A single tryptophan stands out at this site on a nuclear transport factor 2 family protein from Nocardioides. It sits on a helix whose alanines and leucines are interspersed with serines and aspartates, with a second helix and a strand nearby. The binder is a nanobody, numbered sequentially along its chain. Every structure here is a prediction, and every verdict on binding is computed from those models, not measured.

Target sequence: MEDHRSDIAALESLRWGALLDGDTAALEQLMHDDLAYTHSNGLVDTRTEFLTRLTSGQLRYADIETSDQSIRIHADTTVVTGHAVLTTGSTESRLITPIRYTAVWARTSDGWRHVAWHSSPATV

Starting nanobody: QVQLVESGGGLVQPGGRLRLSCAASGFTSSSSVMQWYRQSPGTERELVAAIYTYGGGTDYGDSVKGRFTISRDNAKTTVYLEMNSLKPEDTATYYCSAIEFAKKYWGRGTQVTVSS

The predicted pose of the binder on its target:
Amino acid sequence: MEDHRSDIAALESLRWGALLDGDTAALEQLMHDDLAYTHSNGLVDTRTEFLTRLTSGQLRYADIETSDQSIRIHADTTVVTGHAVLTTGSTESRLITPIRYTAVWARTSDGWRHVAWHSSPATV
Amino acid sequence: QVQLVESGGGLVQPGGRLRLSCAASGFTSSSSVMQWYRQSPGTERELVAAIYTYGGGTDYGDSVKGRFTISRDNAKTTVYLEMNSLKPEDTATYYCSAIEFAKKYWGRGTQVTVSS
Repeated sequence: MEDHRSDIAALESLRWGALLDGDTAALEQLMHDDLAYTHSNGLVDTRTEFLTRLTSGQLRYADIETSDQSIRIHADTTVVTGHAVLTTGSTESRLITPIRYTAVWARTSDGWRHVAWHSSPATV
Repeated sequence: QVQLVESGGGLVQPGGRLRLSCAASGFTSSSSVMQWYRQSPGTERELVAAIYTYGGGTDYGDSVKGRFTISRDNAKTTVYLEMNSLKPEDTATYYCSAIEFAKKYWGRGTQVTVSS
């Protein structure tokens, strides 16, 4: 039986890097076309809406620190939970938001795709 | 297109060392995670080591921690596996793999044999 844990760890690393770099082409390849992306303030984006926030400059990640990652594989679905401290915005107007998150990956015929994201504000 | 070519395998005595190389082409180096896997006959392929792009760091299989080191030369798009204190249990075909975007790629493999 093949161990997919290392694949999901790799995909999460690529997703975080693409967010930090603003690499919408990479993010589009990682994200399922059926993605539901719930931000920490409760706003829900489709894949297209989320990517548009990056290309328009409405959303920009200046720094991302991650910790406490847990990867749990359930057949063709993998649930990732963890903690992150997100720094968004420009040099003059930065917002630092600690979050707890759940990321869901679904296995498709073309590999794993990020299909759901949900985060909540965290105290630390 | 992505190509991964392993080299450096061979026959070595227990306690010896080898350095495996994986030459990668067709990537941008900032967009891939590189890994080493191994497989012995009759077993499933297992992760040996991974080197990540963002968030830094490396991961190793429990049986090789402290003996093997993965490293990467992004200027040459090459990934290395330094294998020290080799044991007969390390005998396997070693595969380089890469994940770019959401697709996984495999090399052809290189044989490492540690005589017992």

At the start, the binder's Val33, Tyr52, Tyr54 and Ile99 lie along the target's first helix, joined by framework residues Tyr37 and Leu47 at target Ser6. Binder Phe101 and Ala102 reach the second helix. Each mutant is made from, and compared with, the best design so far, called the template.

## Mutant 1: K104R

The binder's Lys104, in CDR3, packs against target Asp7 and forms a salt bridge with it. Arginine here brings a large predicted loss, and the mutant is discarded. No reliable complex emerges to explain why. Since the charge is preserved, the broader guanidinium group may simply fit poorly.

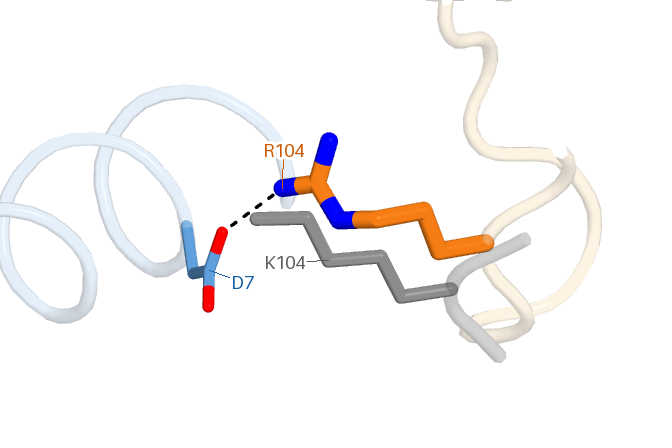
K104R beside target Asp7, with the old side chain gray, the new one orange and target residues blue. These views use one predicted model apiece and draw its polar contacts as dashes; only those that persist from model to model count as bonds in the text.

## Mutant 2: T53R

Thr53, in the binder's CDR2, only grazes target Ser13 and Leu14. The calculation strongly disfavors arginine, so threonine stays. The mutant cannot be placed on the target with confidence, perhaps because a long, charged side chain has no room so near the helix.

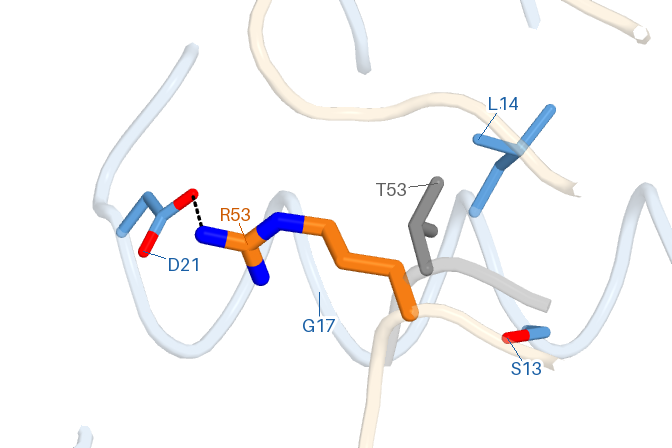
T53R with target Ser13, Leu14, Gly17 and Asp21.

## Mutant 3: Y52G

This mutation removes the CDR2 side chain that rests on target Ala9, Ala10 and Ser13. It is predicted to be very damaging, and the template is unchanged. There is no dependable model to inspect, but glycine offers neither packing surface nor a side-chain hydrogen bond, and it may loosen the loop.

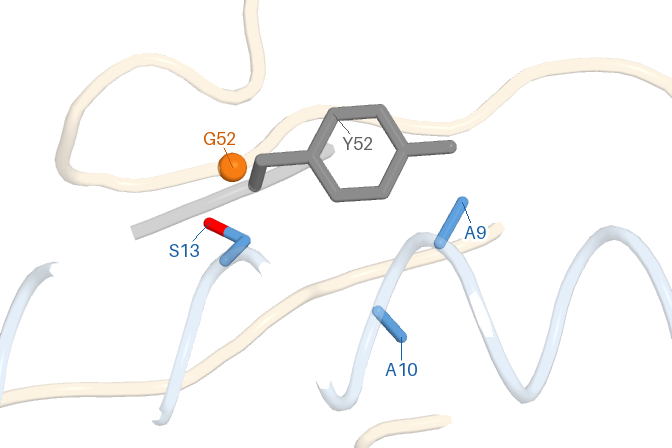
Y52G with target Ala9, Ala10 and Ser13.

## Mutant 4: F101R

In CDR3, the binder's Phe101 lies against Ala26 and Gln29 of the target's second helix. Predicted affinity increases with arginine, and this mutant becomes the template. Arg101 packs against Gln29, while binder Thr53 gains a backbone hydrogen bond to target Ser13. A flexible chain may suit this partly polar edge better than a rigid ring.

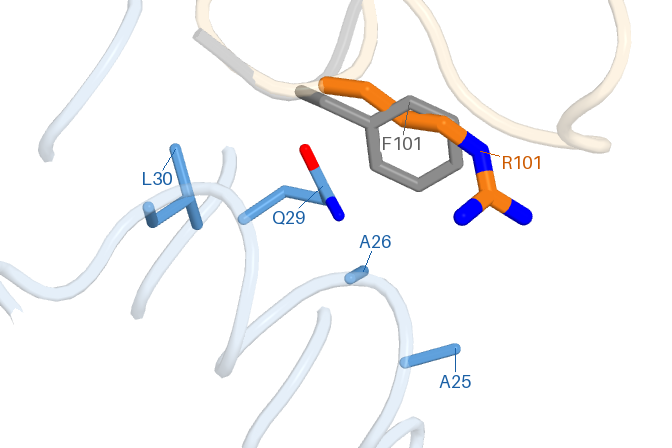
F101R with target Ala25, Ala26, Gln29 and Leu30.

## Mutant 5: S31N

Ser31, in the binder's CDR1, makes only glancing contact with target Leu14. Asparagine leaves predicted affinity about the same and is not adopted. It hydrogen-bonds to the Leu14 backbone and packs against target Leu14 and Gly17, but binder Thr53 loses its bond to Ser13. The changes may offset each other.

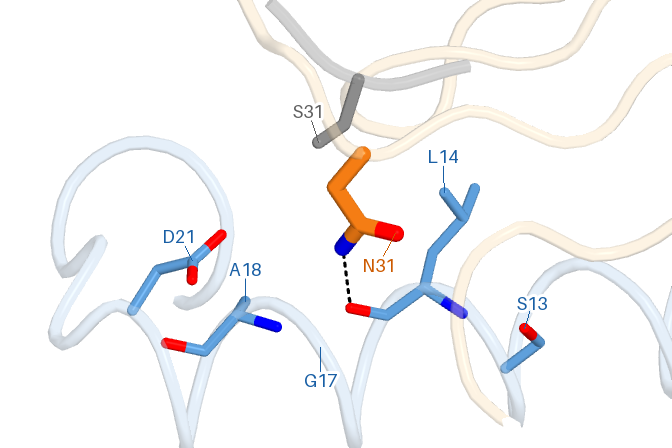
S31N with target Ser13, Leu14, Gly17, Ala18 and Asp21.

## Mutant 6: S31M

The same serine, at the fringe of target Leu14, now becomes methionine. The mutation is predicted to be tolerated, without enough benefit to replace the template. Met31 rests on target Gly17, and binder Thr53 again loses its backbone bond. There seems to be room here, but little reward for hydrophobic bulk alone.

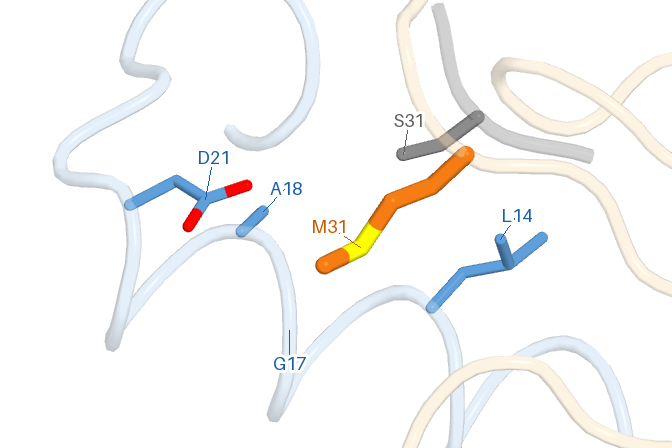
S31M with target Leu14, Gly17, Ala18 and Asp21.

## Mutant 7: Y52V

Valine replaces the binder tyrosine that covers target Ala9, Ala10 and Ser13. This is predicted to weaken binding severely, so Tyr52 remains. The binding mode becomes uncertain. Short, branched and nonpolar, valine probably can neither match the ring's reach nor hydrogen-bond to Ser13 in compensation.

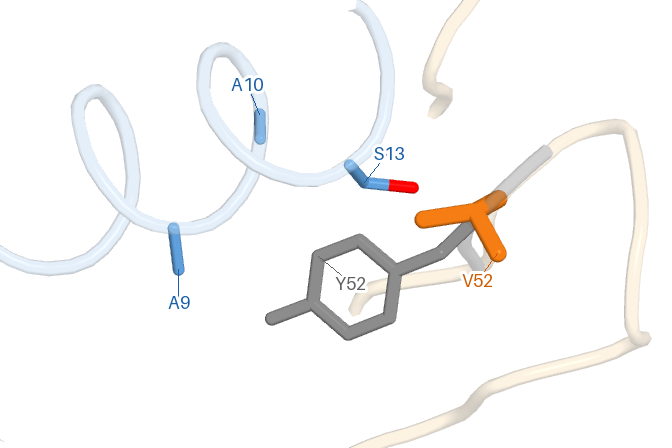
Y52V, laid onto the earlier design's pose, with target Ala9, Ala10 and Ser13.

## Mutant 8: T53S

In the template, binder Thr53 makes a backbone hydrogen bond to target Ser13. The calculation is indifferent to serine, and threonine is kept. Ser53 preserves that bond and adds another to Ser13, while binder Tyr37 picks up target Asp3. Either small hydroxyl side chain seems to fit, and extra contacts need not mean a better design.

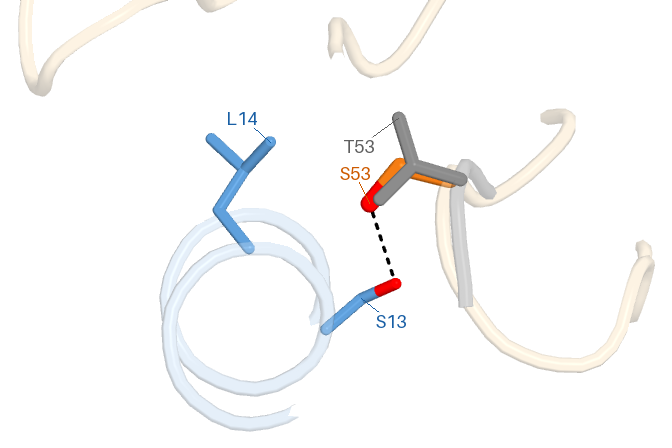
T53S with target Ser13 and Leu14.

## Mutant 9: V33A

The binder's Val33, in CDR1, sits on target Ala10 and Leu14. Trimming it to alanine is predicted to be neutral, and the template stands. Ala33 retains only Ala10, binder Ile99 slips off that same residue, and the Thr53 backbone bond disappears. These contacts appear dispensable in this background.

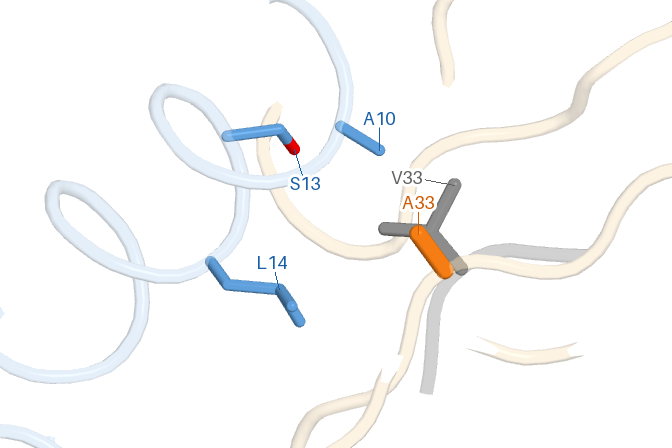
V33A with target Ala10, Ser13 and Leu14.

## Mutant 10: Y52N

Asparagine now takes the place of the binder ring lying over target Ala9, Ala10 and Ser13. Predicted binding hardly changes, and the mutation is not carried forward.

The nanobody shifts, with Asn52 hydrogen-bonding to Ser13. Binder Thr53 and Tyr54 lose their backbone bonds to that serine, and Tyr54 leaves target Trp16 while gaining Leu14, Ala18 and Asp21. A polar anchor, unavailable to glycine or valine, may let this altered pose substitute for the ring's packing.

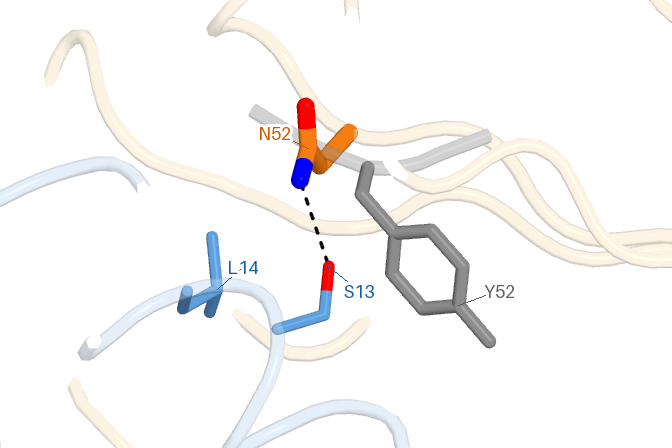
Y52N, with the old binder laid onto the new pose, beside target Ser13 and Leu14.

## Mutant 11: I99W

Ile99, in the binder's CDR3, contacts target Asp7, Ala10 and Leu14. Tryptophan gives a predicted gain and enters the template. It keeps those partners and reaches target Leu11 too, so the broad indole probably covers this largely nonpolar helix face more fully. Elsewhere, binder Ala102 gains target Gln29 and the Thr53 backbone bond is lost.

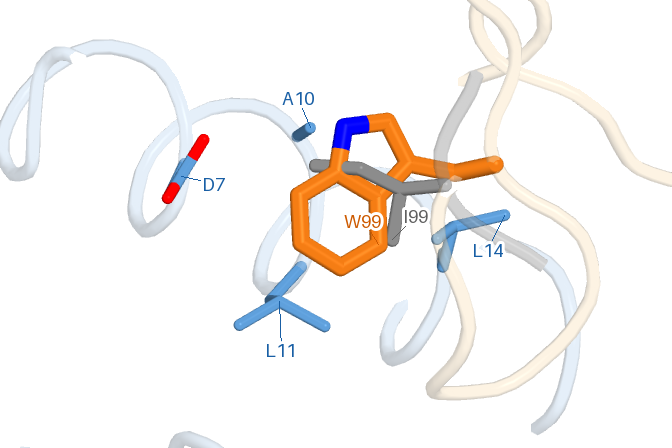
I99W with target Asp7, Ala10, Leu11 and Leu14.

## Mutant 12: Q35H/G55Y

Binder Gln35, at the end of CDR1, brushes target Ser6 and Ala10, while Gly55 in CDR2 just reaches target Thr66. Together the mutations decrease predicted affinity, and both are dropped. His35 remains marginal, whereas Tyr55 packs on target Trp16 and Ile64 and hydrogen-bonds to the Ile64 backbone. These contacts do not explain the loss, and neither mutation can be singled out.

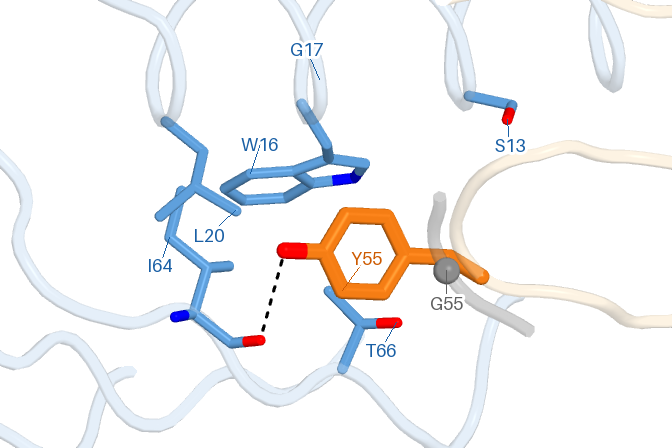
G55Y with target Ser13, Trp16, Gly17, Leu20, Ile64 and Thr66.

## Mutant 13: S30G/R101M

The binder's Ser30, in CDR1, skims target Asp21, and its Arg101 now lies on target Ala26 and Gln29. The pair is predicted to be tolerated but brings no advance, so the template holds.

Gly30 has no consistent partner, while Met101 keeps arginine's contacts. Binder Tyr54 loses its backbone bond to Ser13, and Ala102 loses Gln29. Although the second mutation clouds the comparison, a long, flexible chain may matter more than charge at 101.

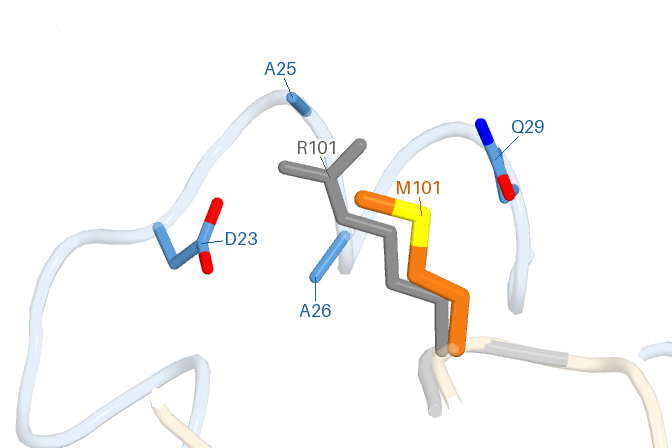
R101M with target Asp23, Ala25, Ala26 and Gln29.

## Mutant 14: S29T

Binder Ser29, in CDR1, is barely within reach of Asp23 in a target loop. Threonine makes no appreciable difference to the prediction and is set aside. The contact stays just as faint, suggesting that an added methyl group has nothing to engage at this rim.

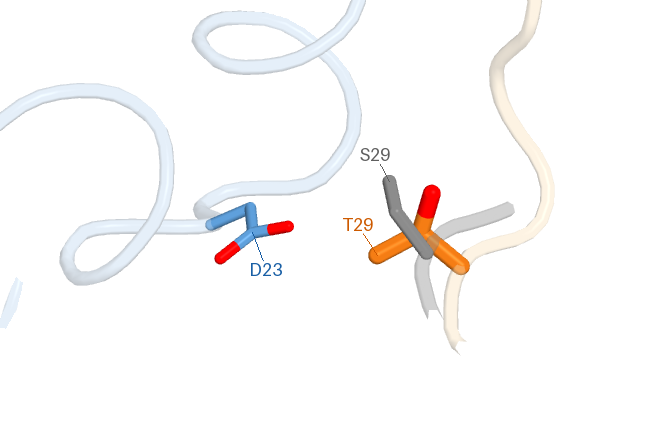
S29T with target Asp23.

## Mutant 15: S31N

This mutation returns on a template that now carries Trp99, where binder Ser31 lightly touches target Leu14, Gly17 and Asp21. It is predicted to strengthen binding and is adopted.

Asn31 again hydrogen-bonds to the Leu14 backbone and packs against Leu14 and Gly17. Binder Arg45 gains target Met1, while Tyr52 loses Ala9, Arg101 loses Gln29 and Tyr54 loses its backbone bond to Ser13. This template already lacks the Thr53 bond, so asparagine may have less to displace. A neutral mutation can be worth retesting when the background changes.

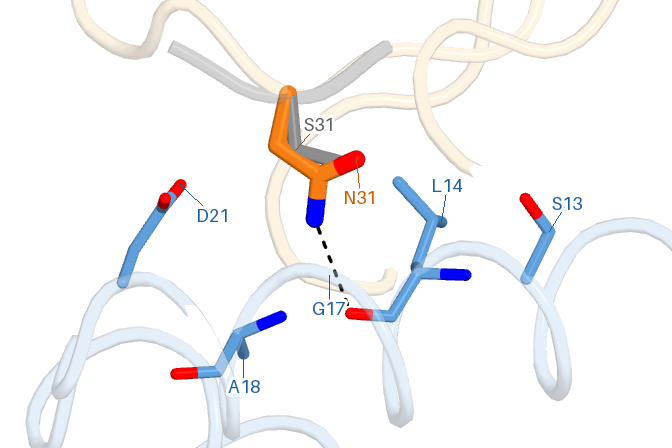
S31N with target Ser13, Leu14, Gly17, Ala18 and Asp21.

## Mutant 16: S29N

Asparagine replaces the binder serine that hovers near target Asp23. Predicted affinity stays level, and Ser29 is retained. Asn29 does hydrogen-bond to Asp23, while binder Arg101 regains Gln29 and Arg45 leaves Met1. A bond at the rim probably earns little because water can satisfy the same groups.

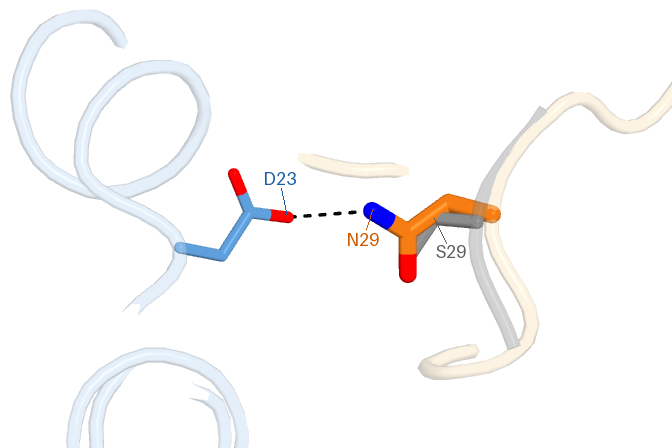
S29N with target Asp23.

## Mutant 17: V33T

Threonine resembles in shape the binder valine that packs against target Ala10 and Leu14. The calculation disfavors it, and valine stays. Thr33 touches only Ala10, although binder Tyr52 recovers Ala9 and Tyr54 recovers its backbone bond to Ser13. Alanine also gave up Leu14, without penalty on an earlier template, so the likelier cost is a hydroxyl in nonpolar surroundings.

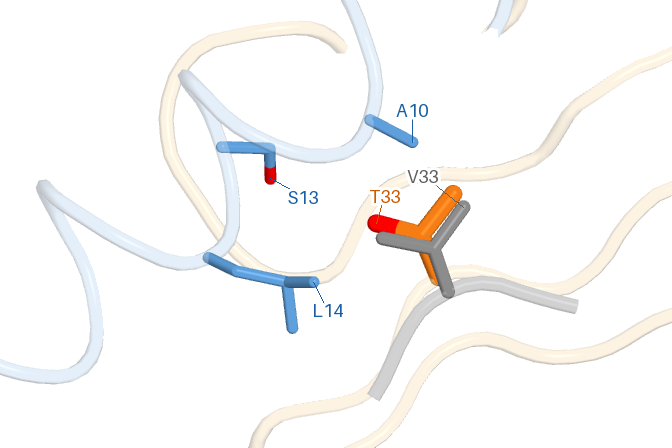
V33T with target Ala10, Ser13 and Leu14.

## Mutant 18: S32M/Y54F

Binder Ser32, in CDR1, scarcely meets target Leu14, while Tyr54 in CDR2 rests on target Gly17 and Leu20. The combination is predicted to be advantageous and becomes the template.

Met32 remains peripheral, but Phe54 extends the ring's packing to target Trp16, Ile64 and Thr66. Binder Arg101 regains Gln29, and Arg45 loses Met1. Shedding the hydroxyl may let the ring settle between helix and strand, though neither mutation is tested alone.

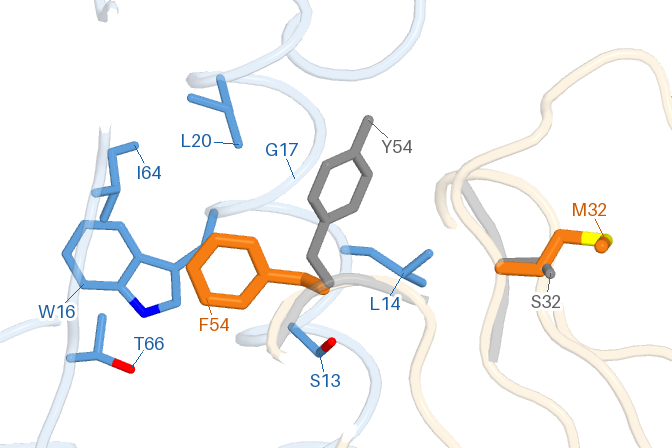
Y54F and S32M with target Ser13, Leu14, Trp16, Gly17, Leu20, Ile64 and Thr66.

## The resulting design

The best design carries S31N/S32M/Y54F/I99W/F101R. The calculation favors it by a wide margin over the starting nanobody and models its interface with confidence.

Final nanobody: QVQLVESGGGLVQPGGRLRLSCAASGFTSSNMVMQWYRQSPGTERELVAAIYTFGGGTDYGDSVKGRFTISRDNAKTTVYLEMNSLKPEDTATYYCSAWERAKKYWGRGTQVTVSS

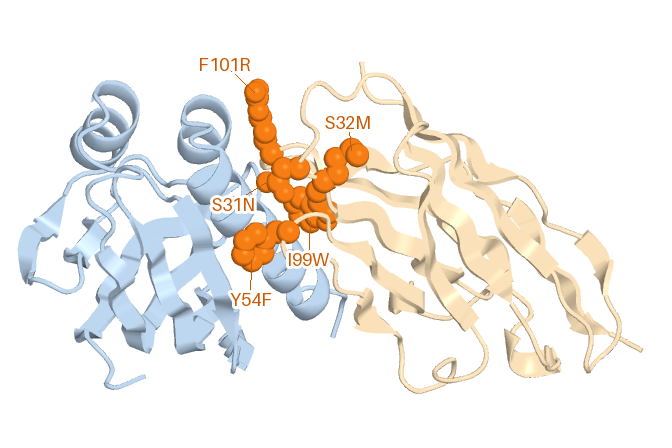
The whole final complex, with the target pale blue, the binder pale orange and side chains that differ from the start as orange spheres.

## What this target wants

The predictions favor aromatic coverage of the target's first helix. Binder Trp99 spans Asp7, Ala10, Leu11 and Leu14, while Phe54, adopted together with Met32, occupies the patch formed by Trp16, Gly17, Leu20, Ile64 and Thr66. Position 33 suits a small nonpolar side chain, and position 52 takes tyrosine or, in a shifted pose, asparagine against target Ser13.

The favored polar anchors are binder Lys104 at target Asp7 and, with Trp99 present, Asn31 at the Leu14 backbone. Framework Tyr37 and Leu47 stay against target Ser6. Position 101 appears to prefer a long, flexible chain over target Ala26 and Gln29, and position 53 a small residue such as threonine or serine.

The calculations argue against arginine at binder positions 53 and 104, glycine or valine at 52, threonine at 33, and the Q35H/G55Y pair. The changes tried at positions 29 and 30, on the rim, offer little predicted benefit.